# Minibinder design review: Mesorhizobium Rap1a immunity protein domain-containing protein

Target sequence: MLMTRAIGLFAAVLMALPANAETVSGNPGGQIVNFALHVAELRAAEEPVSFDGACDSACTLYLSLPAEQLCVSLHASFGFHLPYGVGARQNVVAANYLISQYPDWVRQWIEEHGGLSHTMMRMGAEEAAKHLPLCGVLA

Starting binder sequence: MNIKYSNPGALDEAVEEVLKSMLKFFRKSVREDPDSEFAREQVRDLEKELREVRRRIEERRRRRR

Co-folded model of the target and the binder:
Amino acid sequence: MLMTRAIGLFAAVLMALPANAETVSGNPGGQIVNFALHVAELRAAEEPVSFDGACDSACTLYLSLPAEQLCVSLHASFGFHLPYGVGARQNVVAANYLISQYPDWVRQWIEEHGGLSHTMMRMGAEEAAKHLPLCGVLA
Amino acid sequence: MNIKYSNPGALDEAVEEVLKSMLKFFRKSVREDPDSEFAREQVRDLEKELREVRRRIEERRRRRR
């Protein structure tokens, strides 16, 4: 049974991964460059990331990682907004960069909820779990 | 695999590619809106980071020779 043996071997390797997989829990964001670079390193290293709390603003760049690198817990949420700044053009540049990095399902969700605004738009774990695995289901 | 056991050279090259992509984006933003202090600040920060990662890549390359 090729699929059964192959799945078991890969699962055993994944379960042998060190406990240093990254967990995102209560991250309000920060500098876009810093998050983009950190996400690039995680992508290159293929490091798993668990969402187990709020992930807001620039933190949402983690969502640009491949879905198979990510999981969400029931505590996960994602906050999307136009950053406050000097003038409307600064908000547009930051927002355009963030949107350019999101997967299609995130962009579609944002559009369905009226597009970005200065009010934090929050996606909960129930919606995210339609597109990302639940944490803890990896054997 | 995690960042610690990854080849540091491969990580630096991935970082360089992202920096170049971000610079392309924000340089376009500066051309389209020269008054955006935010876009200019991103370009300055990215150019600094790009110089640093290129220095690490060059250093690593010289050590292998």

Every structure described here, and every gain, loss or lack of change in binding, is a computational estimate rather than a measurement.

## The two helices and the N-terminal loop

Round 1 makes two swaps in the starting binder, A14→Y in helix 1 and F38→M in helix 2, and the result is expected to be a much weaker binder. Originally, A14 grazes target A44, while F38 rests against target Q90, V93 and A94. The variant cannot be placed reliably on the target, and either swap could be responsible. The starting design remains the reference, the best design so far.

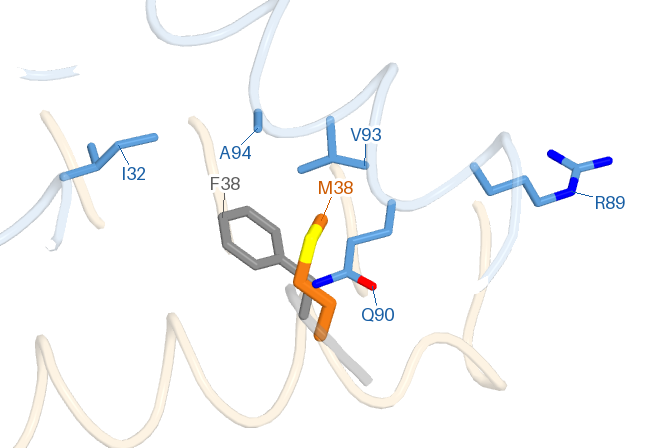
F38→M laid onto the earlier pose, with the old side chain gray, the new one orange, and target I32, R89, Q90, V93 and A94 blue. Only one of the repeated predictions is pictured each time, with dashes for its possible hydrogen bonds; a bond that most other predictions lack is treated as absent in the text.

Round 2 tries F38→W alone, and a much weaker binder is again expected. Phenylalanine's contacts with target Q90, V93 and A94 give way to an uncertain binding arrangement. Tryptophan is also aromatic, so its larger double ring may be the wrong shape for this site.

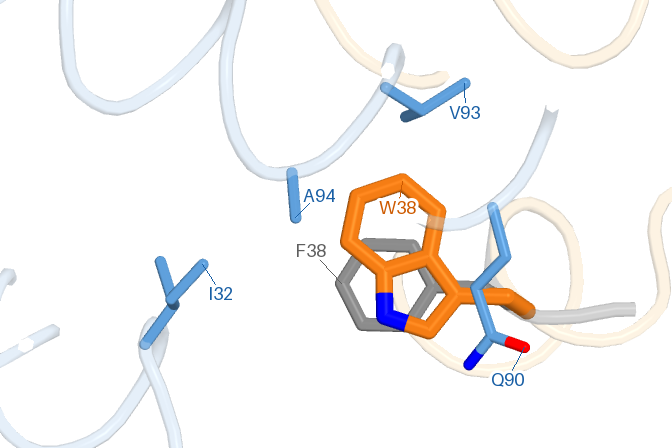
F38→W laid onto the earlier pose, beside target I32, Q90, V93 and A94.

In round 3, M1→Y and V15→N give what is expected to be a weaker binder. Loop position 1 has no lasting target contact in either form. In helix 1, V15 lies against target E41, whereas N15 hydrogen-bonds to E41 and also reaches target L37. Binder L11, meanwhile, loses target A44. Asparagine's poor helix-forming tendency may outweigh the new hydrogen bond.

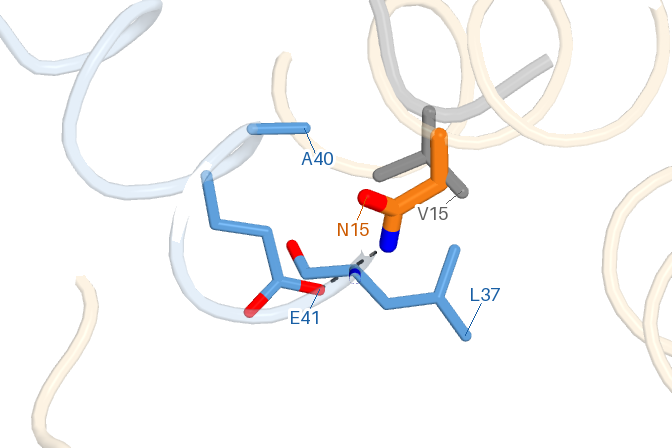
V15→N with target L37, A40 and E41.

Round 4 introduces I3→K in the N-terminal loop, and this design is expected to be a stronger binder. The contacts do not explain why: neither side chain steadily engages the target, and binder L11 loses target A44 here too. That loss alone is therefore an unlikely explanation for round 3. K3 is carried forward in the new reference.

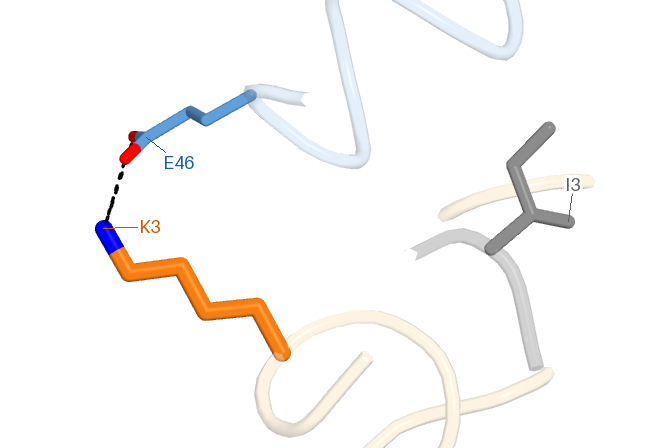
I3→K near target E46, with the old binder laid onto the new pose.

## The surface around target V93 and Y97

Round 5 pairs M22→L with S29→F, both in helix 1, and is expected to yield a much weaker binder. In the reference, flexible M22 spans target V33, A36 and Y97, and small S29 sits against target V93. No dependable pose emerges for the variant. Branched leucine may fit less well, or phenylalanine may crowd V93, but the effects cannot be separated.

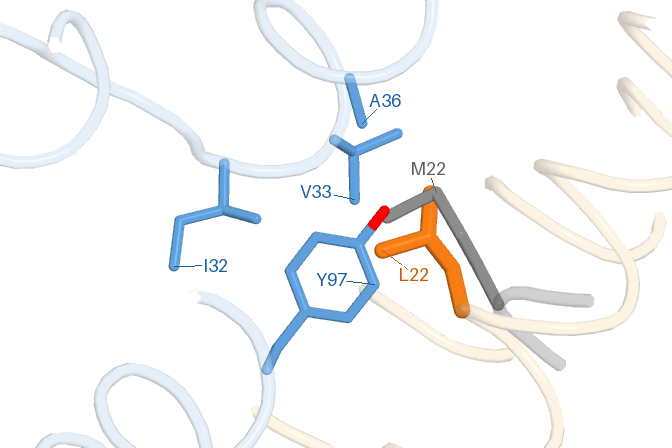
M22→L among target I32, V33, A36 and Y97.

With A39→L alone, the round 6 design is expected to be a far weaker binder. A39, in helix 2, only brushes target V93, and with leucine the binder's placement becomes uncertain. A light contact need not mean spare room, and the longer side chain may disturb either the interface or the fit between the binder's helices.

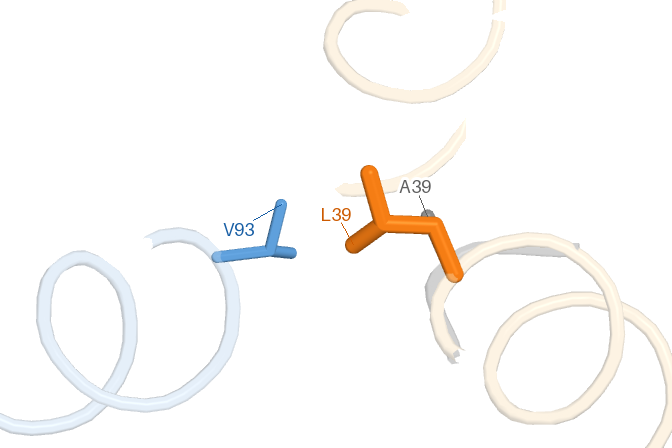
A39→L laid onto the earlier pose, next to target V93.

Round 7 tests A39→Y at the same position. This too is expected to be a much weaker binder, and no trustworthy pose replaces alanine's slight contact with target V93. An aliphatic and an aromatic replacement fare alike, which suggests that size is the problem.

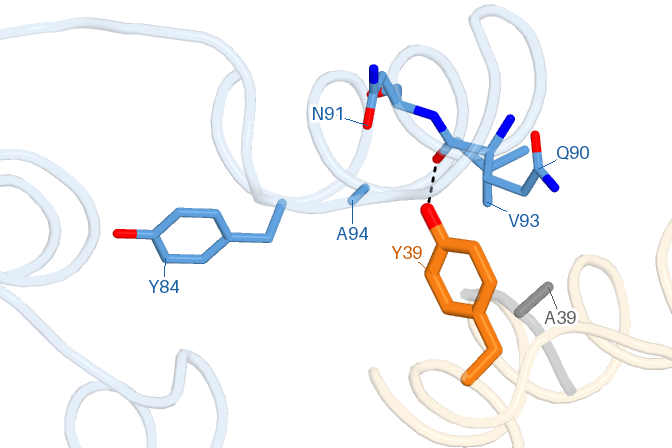
A39→Y with target Y84, Q90, N91, V93 and A94.

Round 8 combines G9→L and F38→Y, for a binder expected to be about as strong as the reference. Position 9, in helix 1, makes no consistent contact before or after. In the current reference F38 meets target N91, V93 and A94, and Y38 keeps the latter pair while trading N91 for Q90. Binder L11 regains target A44, and binder D35 forms a salt bridge with target R89. Tyrosine appears tolerated, but neither swap is kept.

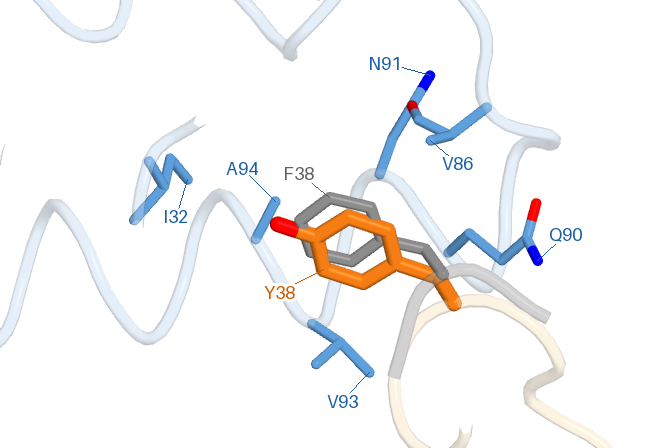
F38→Y among target I32, V86, Q90, N91, V93 and A94.

M22→Y and F38→D, in round 9, are expected to make a much weaker binder. Y22 retains target V33 and Y97 but exchanges A36 for I32, while D38 loses hold of target N91, V93 and A94. The binder shifts, bringing its L11, V18 and F26 against target A44, L37 and A94, respectively, and taking its E49 off target L37. A short, charged aspartate plausibly covers the nonpolar V93 and A94 poorly, though the bulk of Y22 may also contribute.

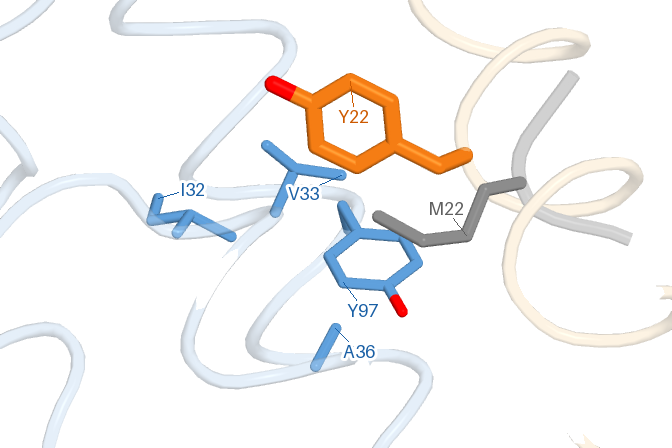
M22→Y with target I32, V33, A36 and Y97.

V18→T and F38→Y come together in round 10, and the design is expected to be a stronger binder. In helix 1, threonine keeps valine's branched shape and its contact with target A40. Y38 likewise preserves the ring's contacts with target N91, V93 and A94, and binder L11 settles against target A44 and A45. Each swap introduces a hydroxyl with little change in shape, which may suit partly exposed sites. Neither is tested alone, so the credit stays with the pair, and both join K3 in the reference.

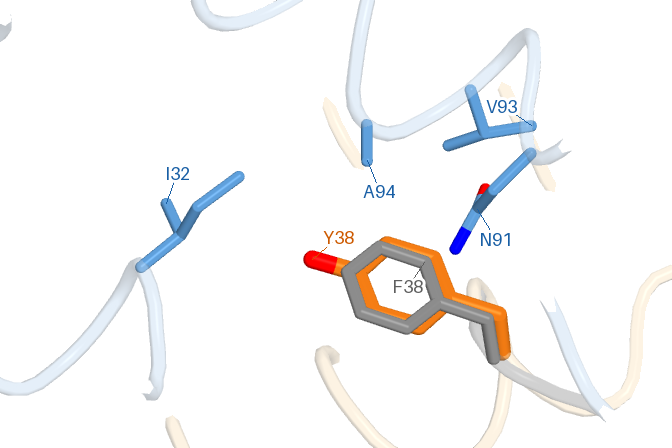
F38→Y beside target I32, N91, V93 and A94.

## The binder's loops and the interface edges

Round 11 makes the loop swaps K3→V and S36→D, and the expectation is a weaker binder. Position 3 still has no stable target partner. S36, between the helices, skims target V93, and D36 adds only a glancing contact with target R89. Despite their opposite charges, no salt bridge appears between D36 and R89.

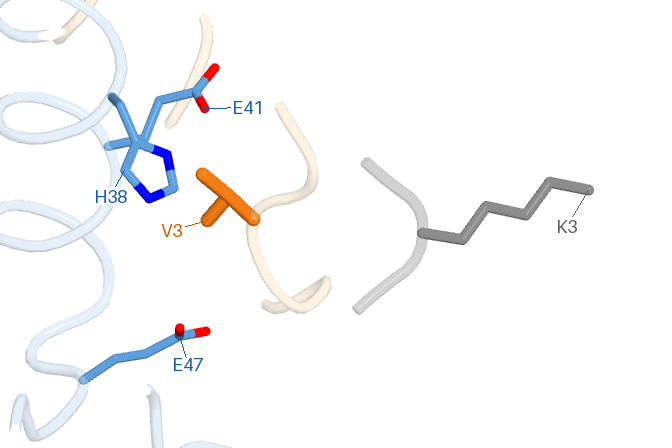
K3→V with target H38, E41 and E47, the old binder laid onto the new pose.

In round 12, V15→S with S36→D is also expected to give a weaker binder. Where V15 rests firmly on target E41, the smaller serine only grazes target L37 and E41. D36 lightly meets target R89, Q90 and V93. Binder T18 and M22 gain target A36 and I32, respectively, but binder L11 leaves target A44 and A45, and binder S29 leaves target V93. Losing valine's bulk may loosen helix 1, although S36→D could share the blame.

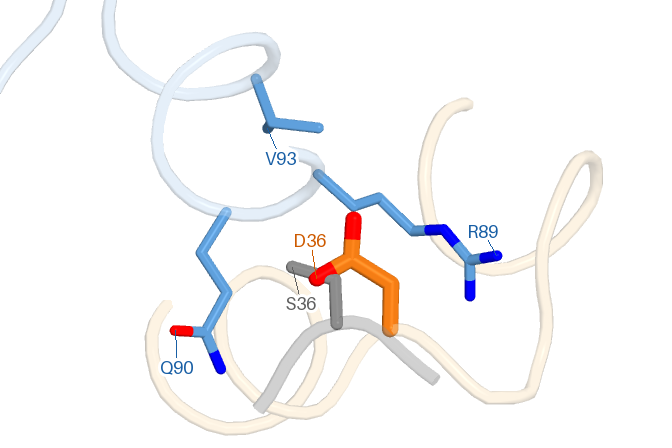
S36→D near target R89, Q90 and V93.

Round 13 applies N2→T and K3→V, leaving a binder expected to be neither stronger nor weaker. Neither loop position holds a persistent target contact before or after, and the reference stands. Lysine thus seems dispensable in this setting, which points toward S36→D as the likelier liability in round 11.

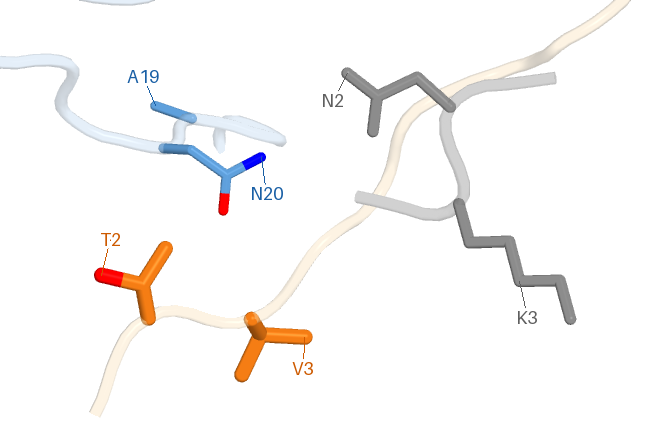
N2→T and K3→V with target A19 and N20, the old binder laid onto the new pose.

From A10→V and S36→D, in round 14, a weaker binder is expected. In helix 1, V10 just reaches target A44, where alanine has no regular contact. D36 lies against target Q90 in place of serine's faint contact with V93, and binder Y38 also loses target V93. The new loop contact may come at the expense of the ring's fit.

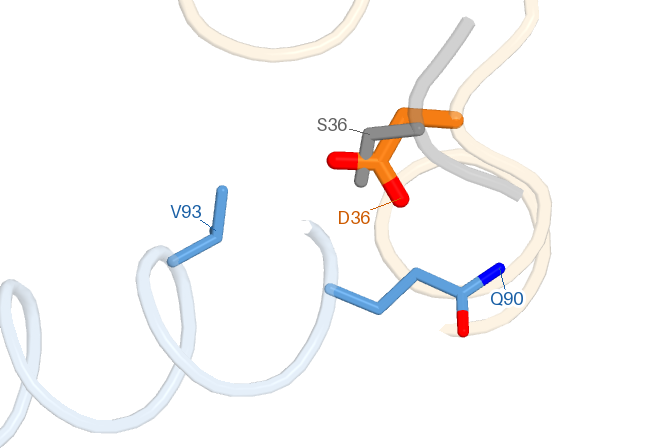
S36→D beside target Q90 and V93.

Round 15 moves the loop's negative charge along with D35→G and S36→D, and the variant is expected to be a weaker binder. Position 35 has no settled target contact either way, and D36 adds a faint touch on target Q90 to the one on V93. Every design carrying S36→D falls behind, whatever its partner swap. Serine may better support the turn into helix 2, though this swap is never isolated.

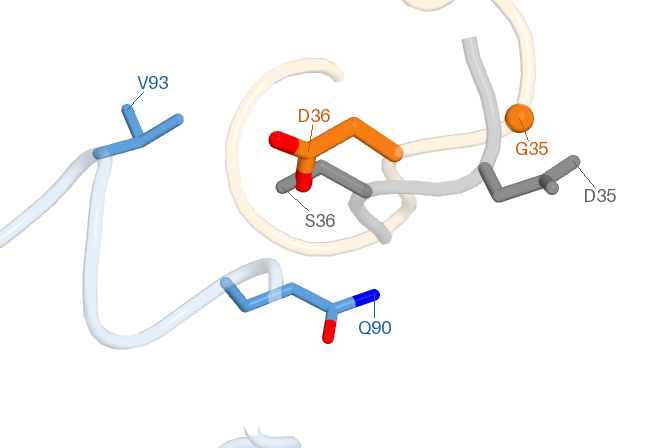
D35→G and S36→D with target Q90 and V93.

## The helix faces opposite target L37 and V93

Round 16 brings L19→I and S29→A to helix 1, and the design is expected to be a comparable binder. I19 keeps leucine's contact with target L37, A29 keeps serine's with target V93, and binder T18 also reaches L37. Both swaps roughly preserve size, and the serine hydroxyl appears unnecessary here. The reference is unchanged.

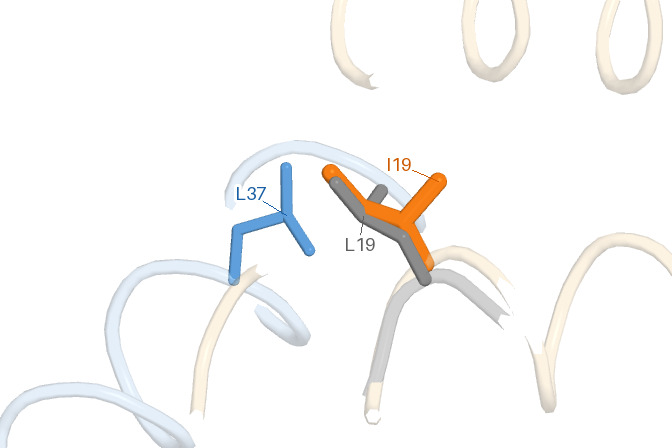
L19→I against target L37.

In round 17, L19→F and F26→Y are expected to produce a far weaker binder. The reference has L19 against target L37 and F26, also in helix 1, against target V93 and Y97. The variant has no reliable placement. A ring may be too bulky at position 19, or a hydroxyl may be costly to bury at position 26.

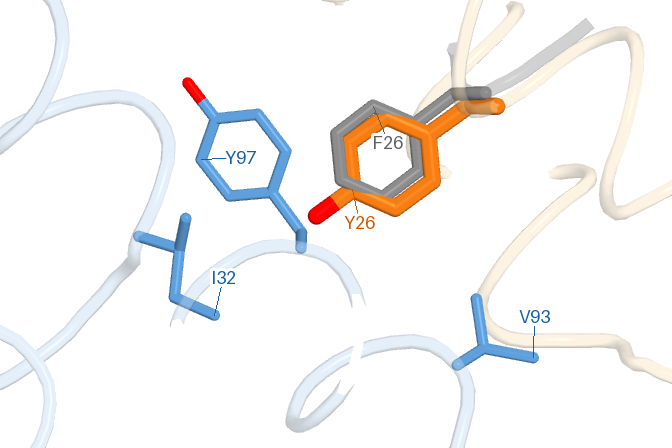
F26→Y among target I32, V93 and Y97.

Round 18 couples L19→V with A39→E, and a much weaker binder is expected. The model no longer settles on a pose, so the fate of the contacts with target L37 and V93 is unknown. Valine may be too short to cover L37. Glutamate adds both charge and bulk at position 39, consistent with the trouble seen with leucine and tyrosine there.

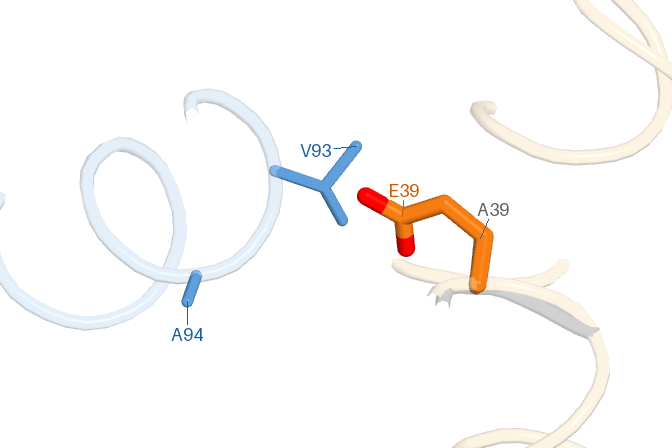
A39→E laid onto the earlier pose, beside target V93 and A94.

## The whole interface

The best design overall comes from round 10 and carries I3→K, V18→T and F38→Y. It is expected to be a much stronger binder than the starting design, and its interface is predicted with confidence.

Final binder sequence: MNKKYSNPGALDEAVEETLKSMLKFFRKSVREDPDSEYAREQVRDLEKELREVRRRIEERRRRRR

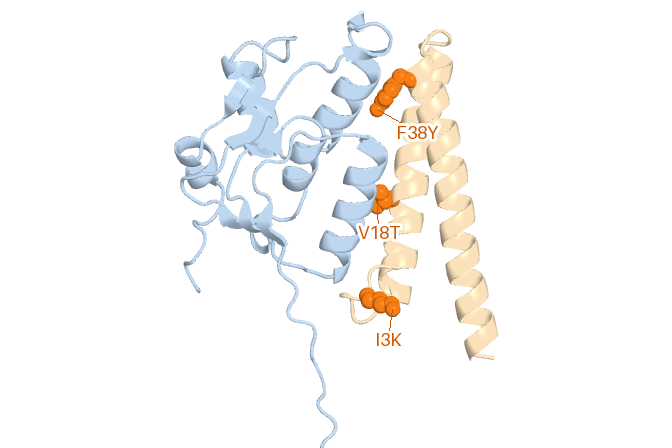
The final complex, with the target pale blue, the binder pale orange and the side chains that differ from the start as orange spheres.

The predictions favor a largely nonpolar binder face laid across the target's helices. At its center, binder M22 meets target V33, A36 and Y97, F25 meets target N96 and Y97, and F26 meets target V93 and Y97. Binder L46 and E49 add support at target V33 and L37, respectively. Toward one end, binder L11 covers target E41, A44 and A45, while binder Y5 touches target A45 and hydrogen-bonds to target E47. Of these binder residues, only M22 and F26 are ever swapped, always with a partner, so keeping them all is a cautious default.

Elsewhere on the binder, the predictions favor tyrosine or phenylalanine at 38, over target V93 and A94, with the best result coming from Y38 alongside T18. They also favor valine at 15, leucine or isoleucine at 19, a small serine or alanine at 29, serine at 36 and alanine at 39. K3 brings a predicted gain that the contacts leave unexplained.

The clearest swaps to avoid are tryptophan at 38 and bulky residues at 39. Paired swaps also argue against aspartate at 36 and, less firmly, against polar residues at 15, aspartate or methionine at 38, and new rings at 14, 19, 22 or 29. Overall, the predictions favor keeping the size and shape of the contacting side chains over adding bulk or charge.